# Designing a minibinder against a Zn-ribbon OB-fold protein

The starting design was an 85-residue minibinder directed at a Zn-ribbon domain-containing OB-fold protein from Pseudomonadota. All structures and binding outcomes described here were computed, not measured.

Target sequence: MIVSDPLMKPTPRITQDSVEFWQFTTEGKLMLRHCNACGNQMYYPRIICTQCLSTDLGWTQASGRGRVYAVSIIHRAAVEAFRAGGPYALAIVALEEGQRLMTNIVDCAPEDVVIDMPVELVFEPRGDVAIPLFRPAQS

Starting binder: GEYIATPQFRLNGKRYKFVLDEDGNVFLATDEEIDEEVLRLLAEAARFAAEEDEEEMYELMYYAENEEEQIFVLLYFFFKAFYNQ

Modelled complex:
Amino acid sequence: MIVSDPLMKPTPRITQDSVEFWQFTTEGKLMLRHCNACGNQMYYPRIICTQCLSTDLGWTQASGRGRVYAVSIIHRAAVEAFRAGGPYALAIVALEEGQRLMTNIVDCAPEDVVIDMPVELVFEPRGDVAIPLFRPAQS
Amino acid sequence: GEYIATPQFRLNGKRYKFVLDEDGNVFLATDEEIDEEVLRLLAEAARFAAEEDEEEMYELMYYAENEEEQIFVLLYFFFKAFYNQ
């Protein structure tokens, strides 16, 4: 059980608002919440549009491309859930669709992660979900 | 060398880079003056990081959409690295 619990970050608490989002992650899809009434794009699943209060919501799939918006390189794990993983990069990724999410940058030395670095989605299976992580984009 | 965390971010058109060393000292690595908003975020994040681990920070890690909340969580884990001793 090396993969998950103390590794990079805790597993998410799944709620009625987020259950479909996390189900999509097991299919390799990062889904954005879309309001059919007003066009509002929301990163996280909601049952009511945050802009117009409509319940007529759908999904659009993110391309998985983005850039590092902010990063903190953690050389010594701060929280027990992260401690066993060694150094890591905690980042805010801005998707090309415009939404931002907090995640880790993997498949590179954490020290190489910088703002504006292009990144691409990679899912890490974690129990009944997959965590959306990002790695340096292939050119 | 003996740095335990290094956050970088932009806020209000300015780029910030901070360094936390093993003694708990925080240094600004940029030439810019620190805006009051950033000082407020640093102070709040440091205050929260001194507490026990809180479920709401994990919740915000996965669910925050607001830029200020996201930077706050980034700074929370920056300071939390110091208390991980």

The binder's first strand paired with a target strand, with binder I4, T6 and Q8 making backbone hydrogen bonds to target H75, I73 and V71. Binder R10 added a salt bridge to target D116. Helix 2 placed binder Y62 among target residues 9 to 12, W22 and Y44, and in the following loop binder E65 paired with target R46. Helix 3 laid binder V73, L74 and F77 across the target's sheet, around L90 and M102.

Each mutant was made from the incumbent, meaning the best design so far. Below, residues belong to the binder unless identified as the target's.

## 1. E22D/L74V/A81S

With E22D/L74V/A81S, the modelled interaction became much weaker. The shorter D22 lost the salt bridge to target R76, V74 left target residues 70 to 72 and L90 for target I92 and M102, and S81 only grazed target I74. T6 also lost its strand pairing. The damage could not be assigned to any one mutation.

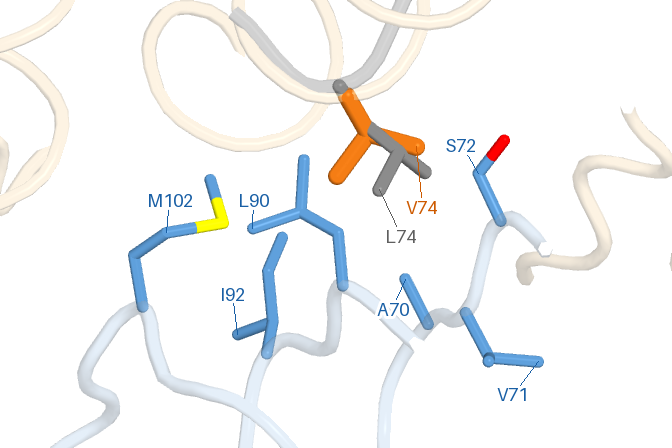
L74V, with the old side chain gray, the new one orange, and target A70, V71, S72, L90, I92 and M102 blue. Here and below, any dashes link polar atoms that lie close in one sampled model; the description keeps to bonds found in a majority of the models.

## 2. Y63G/K80S

The calculation disfavored Y63G/K80S. Glycine removed the ring that had rested against target Y44, while K80 had no steady partner to lose. The missing ring, or glycine's tendency to loosen a helix, was a plausible cause, though neither mutation was tested alone.

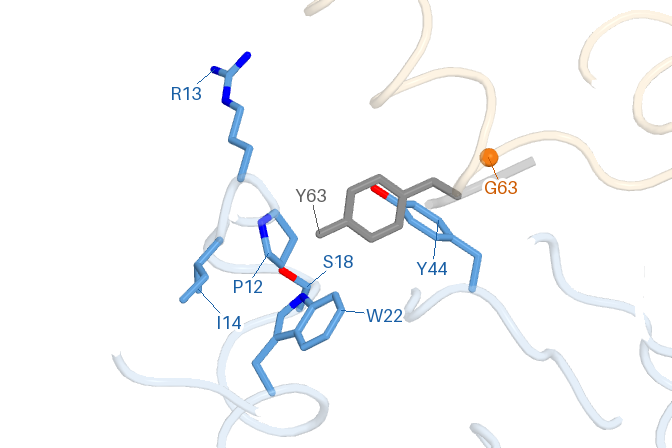
Y63G beside target P12, R13, S18, W22 and Y44.

## 3. Y62W/V73W/F77I

Y62W/V73W/F77I scored far below the incumbent. W62 still met target W22 and Y44 but gave up target residues 9 to 12, including the hydrogen bond to the backbone of target P10. W73 scarcely reached target M102, while I77 stayed on target L90. The bulky tryptophans may have fitted poorly.

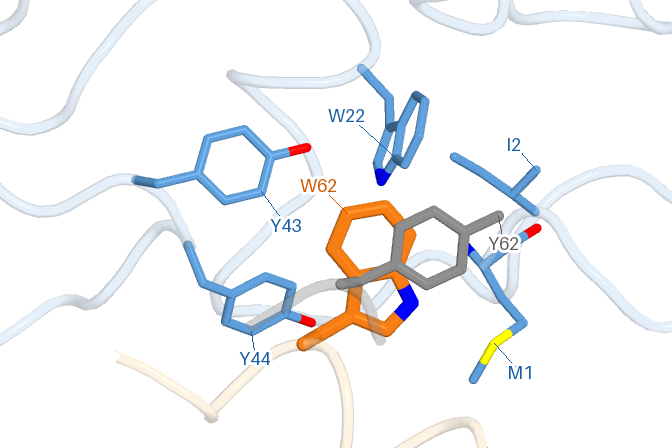
Y62W near target W22, Y43 and Y44, with the old binder laid onto the new pose.

## 4. F9S/E65I/I71V

The F9S/E65I/I71V mutant was expected to be a much weaker binder. It could not be placed reliably on the target, so its contacts were unknown. F9 and I71 had been marginal to the interface, whereas E65 had formed a salt bridge with target R46, which isoleucine cannot make.

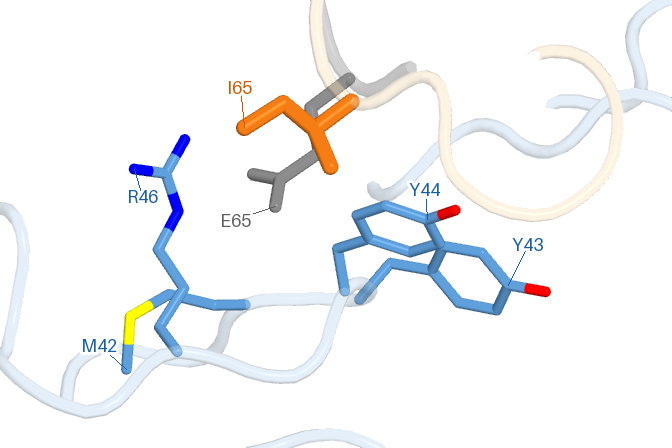
E65I with target M42, Y43, Y44 and R46.

## 5. F77M

F77M was expected to hurt. Methionine still touched target L90, but Y62 lost target Y44 and E65 lost its backbone hydrogen bond to target R100. A rigid ring may have seated helix 3 better than a flexible chain.

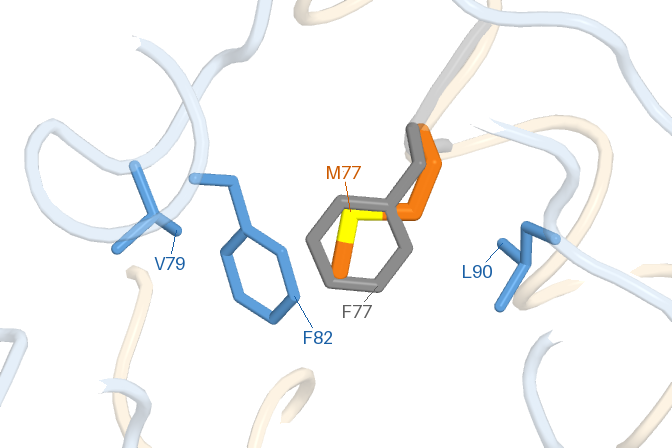
F77M near target V79, F82 and L90.

## 6. Y58M/Q70E

Y58M/Q70E weakened the modelled interaction. M58 kept the contact with target P10. Q70 had touched target I92 and hydrogen-bonded to both backbone and side chain of target R100; E70 formed a salt bridge with that arginine instead. Glutamate lacks the amide's hydrogen-bond donor, which may have mattered more than the added charge.

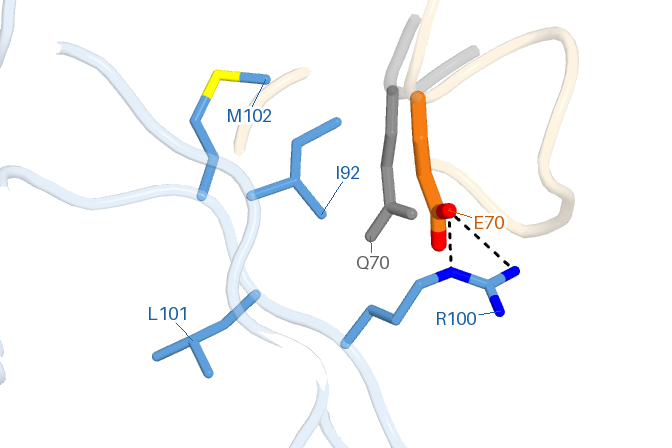
Q70E among target I92, R100, L101 and M102.

## 7. P7A/I34L/L74F

P7A/I34L/L74F strengthened the modelled interaction and became the incumbent. F74 kept leucine's contacts with target A70, V71, S72 and L90 and extended to target I92. A7 drew back from target S72, which gained a hydrogen bond from the T6 backbone. Loop residue 34 stayed off the interface. Fuller coverage of the sheet and removal of a proline from a pairing strand were both plausible explanations.

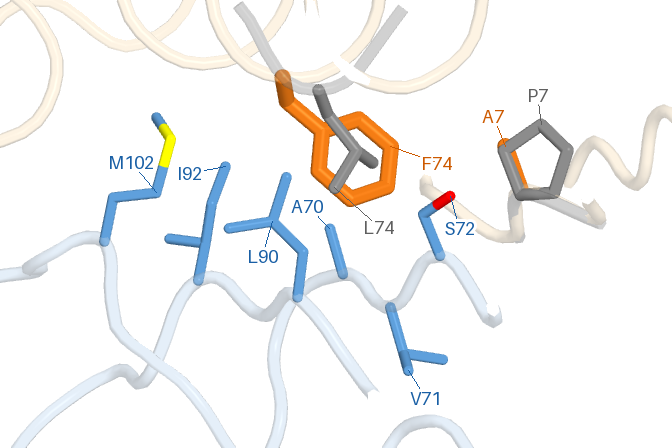
L74F and P7A with target A70, V71, S72, L90, I92 and M102.

## 8. Y58F/Q70I/F74D

Y58F/Q70I/F74D scored below the new incumbent. F58 lost target P10, and I70 exchanged hydrogen bonds to target R100 for nonpolar contact with target Y69, I92 and R100. D74 hydrogen-bonded to target S72 but abandoned the ring's broad coverage. Placing a charge on that largely hydrophobic patch was probably costly.

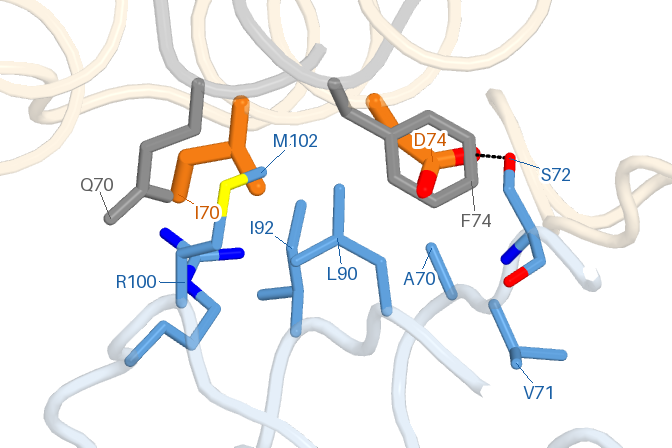
F74D and Q70I facing target A70, S72, L90, I92 and R100.

## 9. Y62R

The calculation favored Y62R, and it was carried forward. Arginine kept target P12, gave up target W22 and the hydrogen bond to target P10, and lay against target Y44. Nearby, Y63 moved from target R13 and S18 to target R46, and E65 gained a hydrogen bond to target T50. Arginine can stack on aromatic rings, but the benefit may also have come from these rearranged neighbors.

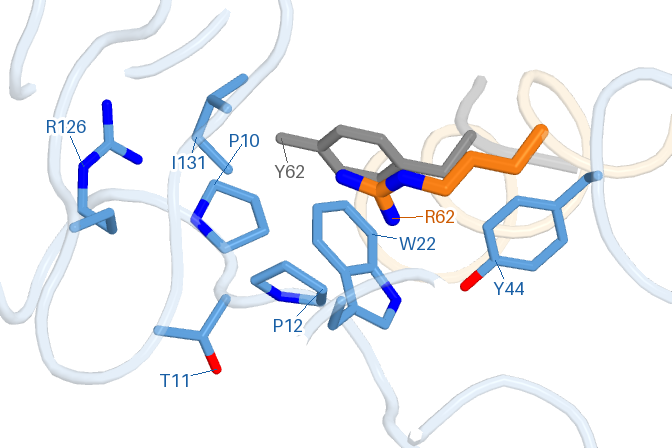
Y62R amid target P10, T11, P12, W22 and Y44.

## 10. E56D/Y58R

E56D/Y58R was expected to be a stronger binder and took over as incumbent. Where E56 had lacked a steady partner, D56 formed a salt bridge from helix 2 to target R13. R58 left target P10 and only brushed target M102. Elsewhere, M61 gained target I92, and F77 replaced V73 and F74 on target M102, suggesting that the helices had settled differently.

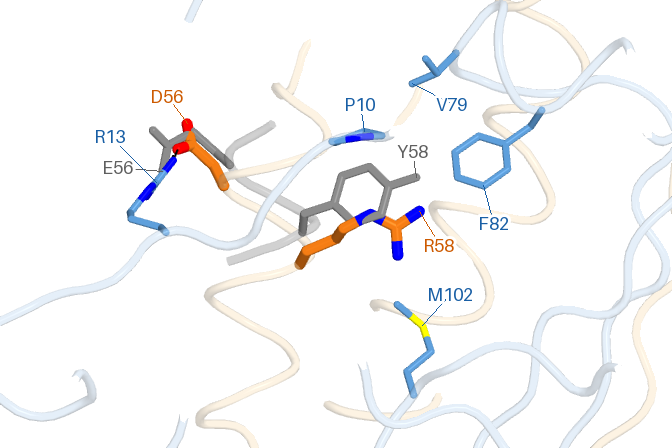
Y58R and E56D with target P10, R13, V79, F82 and M102.

## 11. I71K

The modelled interaction weakened with I71K. Both side chains sat at the fringe of the interface near target I92, so direct contacts explained little. The D56 salt bridge and the recently gained M61 and F77 contacts disappeared, hinting that isoleucine helped position helix 3.

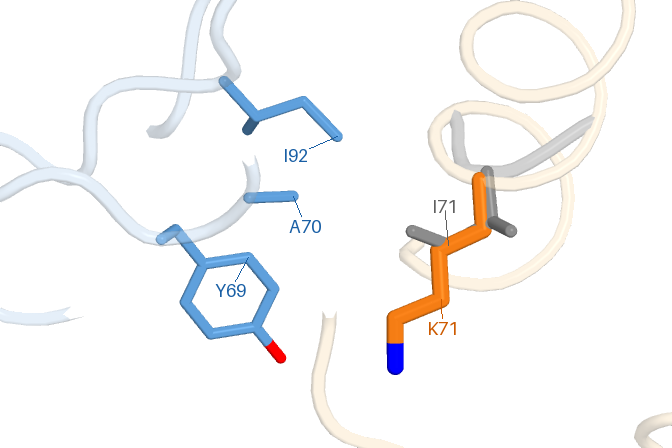
I71K near target Y69, A70 and I92.

## 12. E54L/R62S/Y63I

E54L/R62S/Y63I was strongly disfavored by the calculation. S62 retained target Y44 and made a backbone hydrogen bond to target R46, but lost target P12. I63 left target Y44 and hardly reached target R46, while L54 found no partner. With D56 and E65 also losing contacts, smaller side chains at the end of helix 2 seemed to support this region poorly.

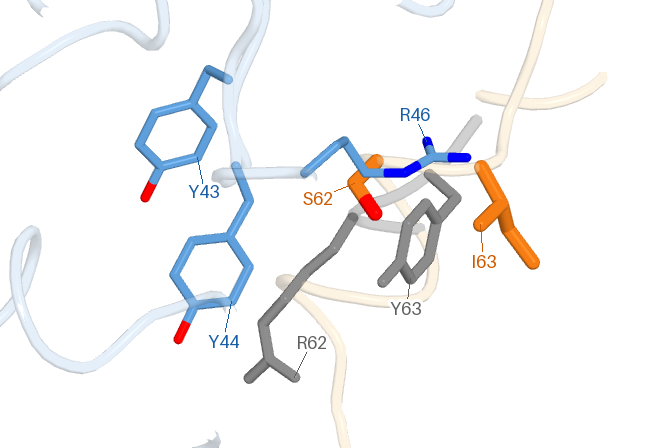
R62S and Y63I by target Y43, Y44 and R46, with the old binder laid onto the new pose.

## 13. E54R

On its own, E54R scored below the incumbent. Glutamate had only skimmed target A78, and arginine made no lasting contact. The D56 salt bridge to target R13 was lost, perhaps because a less negative helix 2 attracted that arginine less well.

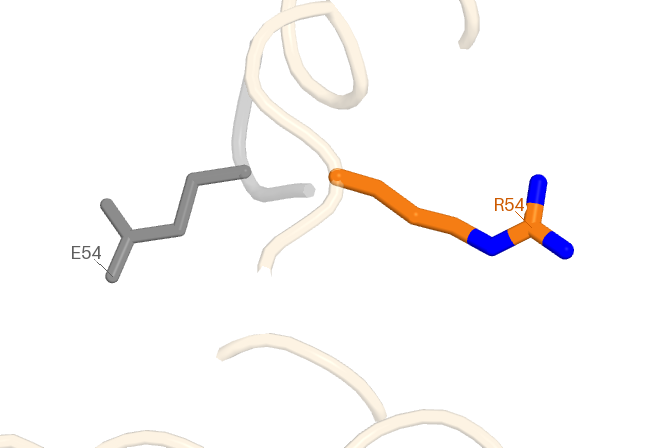
E54R, with the old binder laid onto the new pose and no target residue close enough to draw.

## 14. F9H/R10M/Y63F

F9H/R10M/Y63F was expected to hurt considerably. H9 and M10 both leaned on target Y69, but the salt bridge from position 10 to target D116 was gone. F63 left target R46 for the aromatic cluster around target F21, W22 and Y44. T6, D56 and M61 also lost contacts, and the new packing apparently did not compensate.

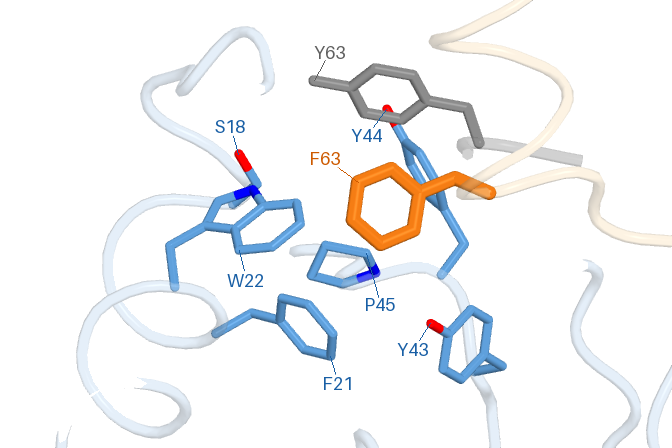
Y63F among target F21, W22, Y43, Y44 and P45, with the old binder laid onto the new pose.

## 15. A7P/R62Y/F74L

Restoring the starting residues through A7P/R62Y/F74L made the modelled interaction much weaker. P7 returned to target S72, Y62 regained its hydrogen bond to target P10, and L74 reached target L90 and M102 but not target I92. The T6 bond to target S72 vanished, as did the D56 salt bridge. This supported the earlier substitutions as a group without separating them.

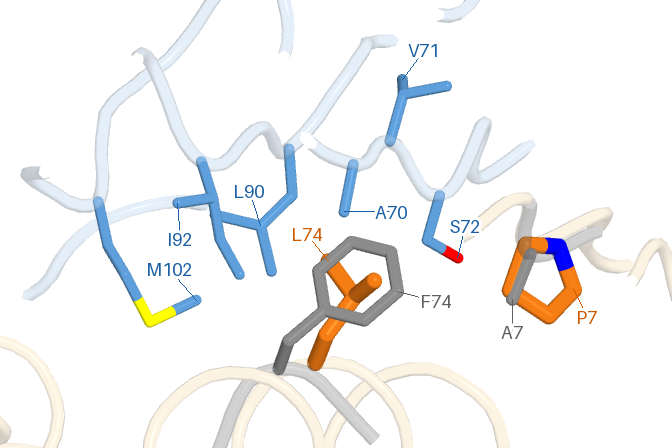
F74L and A7P with target A70, V71, S72, L90, I92 and M102.

## 16. T6L/E55A/D56Q

T6L/E55A/D56Q scored far below the incumbent. L6 kept its backbone pairing with target I73 but lost threonine's other hydrogen bonds, and I4 came unpaired from target H75. Neither A55 nor Q56 engaged target R13. Both the strand and the acidic patch were disturbed, so either could have been responsible.

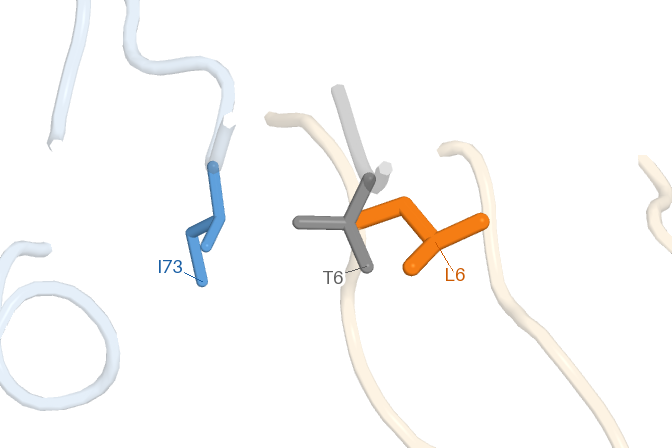
T6L next to target I73.

## 17. R58Y

The reversion R58Y was expected to give a weaker binder. Tyrosine nestled against target F21, W22, Y44 and P45, whereas arginine had hardly met the target. However, Y63 lost its hold on target Y44 and its hydrogen bond to target R46, and D56 traded its salt bridge for a bond to the backbone of target R13. R58 therefore mattered in this background, possibly because it left its neighbors' contacts undisturbed.

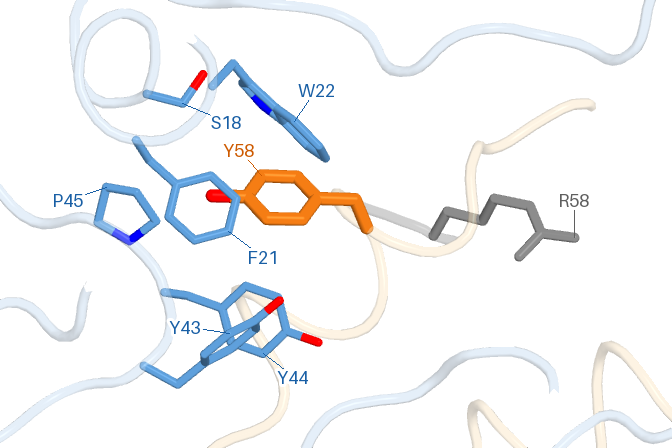
R58Y near target F21, W22, Y44 and P45, with the old binder laid onto the new pose.

## 18. R10F/Y63M

R10F/Y63M was disfavored by the calculation. M63 reproduced tyrosine's contacts with target Y44 and R46, while F10 replaced the salt bridge to target D116 with nonpolar contact to target I115. The lost charge pair was the likelier cause, although it was not isolated.

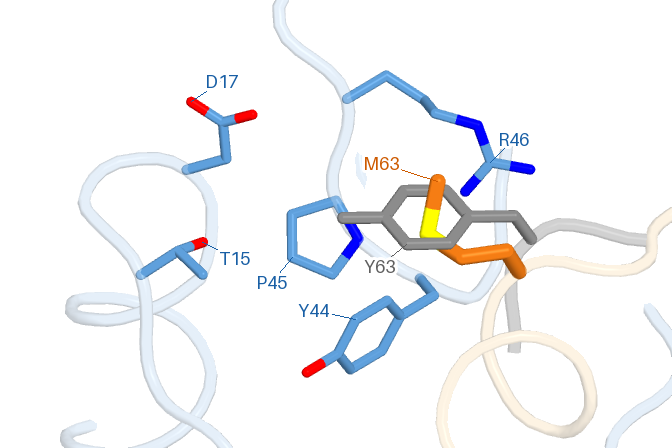
Y63M alongside target T15, D17, Y44, P45 and R46.

## The final design

The best design was mutant 10, which carried P7A/I34L/E56D/Y58R/Y62R/L74F relative to the start. It scored far above the starting design, and its interface was predicted with confidence.

Final binder: GEYIATAQFRLNGKRYKFVLDEDGNVFLATDEELDEEVLRLLAEAARFAAEEDEEDMRELMRYAENEEEQIFVFLYFFFKAFYNQ

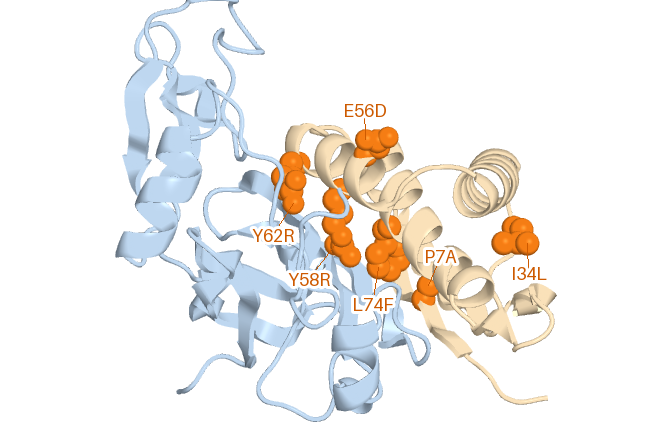
The final complex, with the target pale blue, the binder pale orange, and side chains that differ from the start as orange spheres.

## What this target wants from a binder

The predictions favored a binder strand paired along target V71 to H75, with threonine at 6, alanine rather than proline at 7, and arginine at 10 facing target D116. On helix 3, they favored phenylalanines at 74 and 77 over the hydrophobic sheet around target A70, L90, I92 and M102, with glutamine at 70 hydrogen-bonding to target R100. Of these preferences, only that for F77 was tested alone.

Around helix 2, they favored acidic residues near target R13, including D56, and arginine over tyrosine at both 58 and 62. M61 covered target I92 and M102, a large side chain at 63 spanned target Y44 and R46, and E65 engaged target R46 and T50.

The calculation disfavored positive charge at 54 or 71, and mutants that included small side chains at 62, 63 or 74 or that removed the charge at 10, 56 or 65. Extra contact at one position was no guarantee of a predicted gain, especially when neighboring salt bridges and hydrogen bonds were lost with it.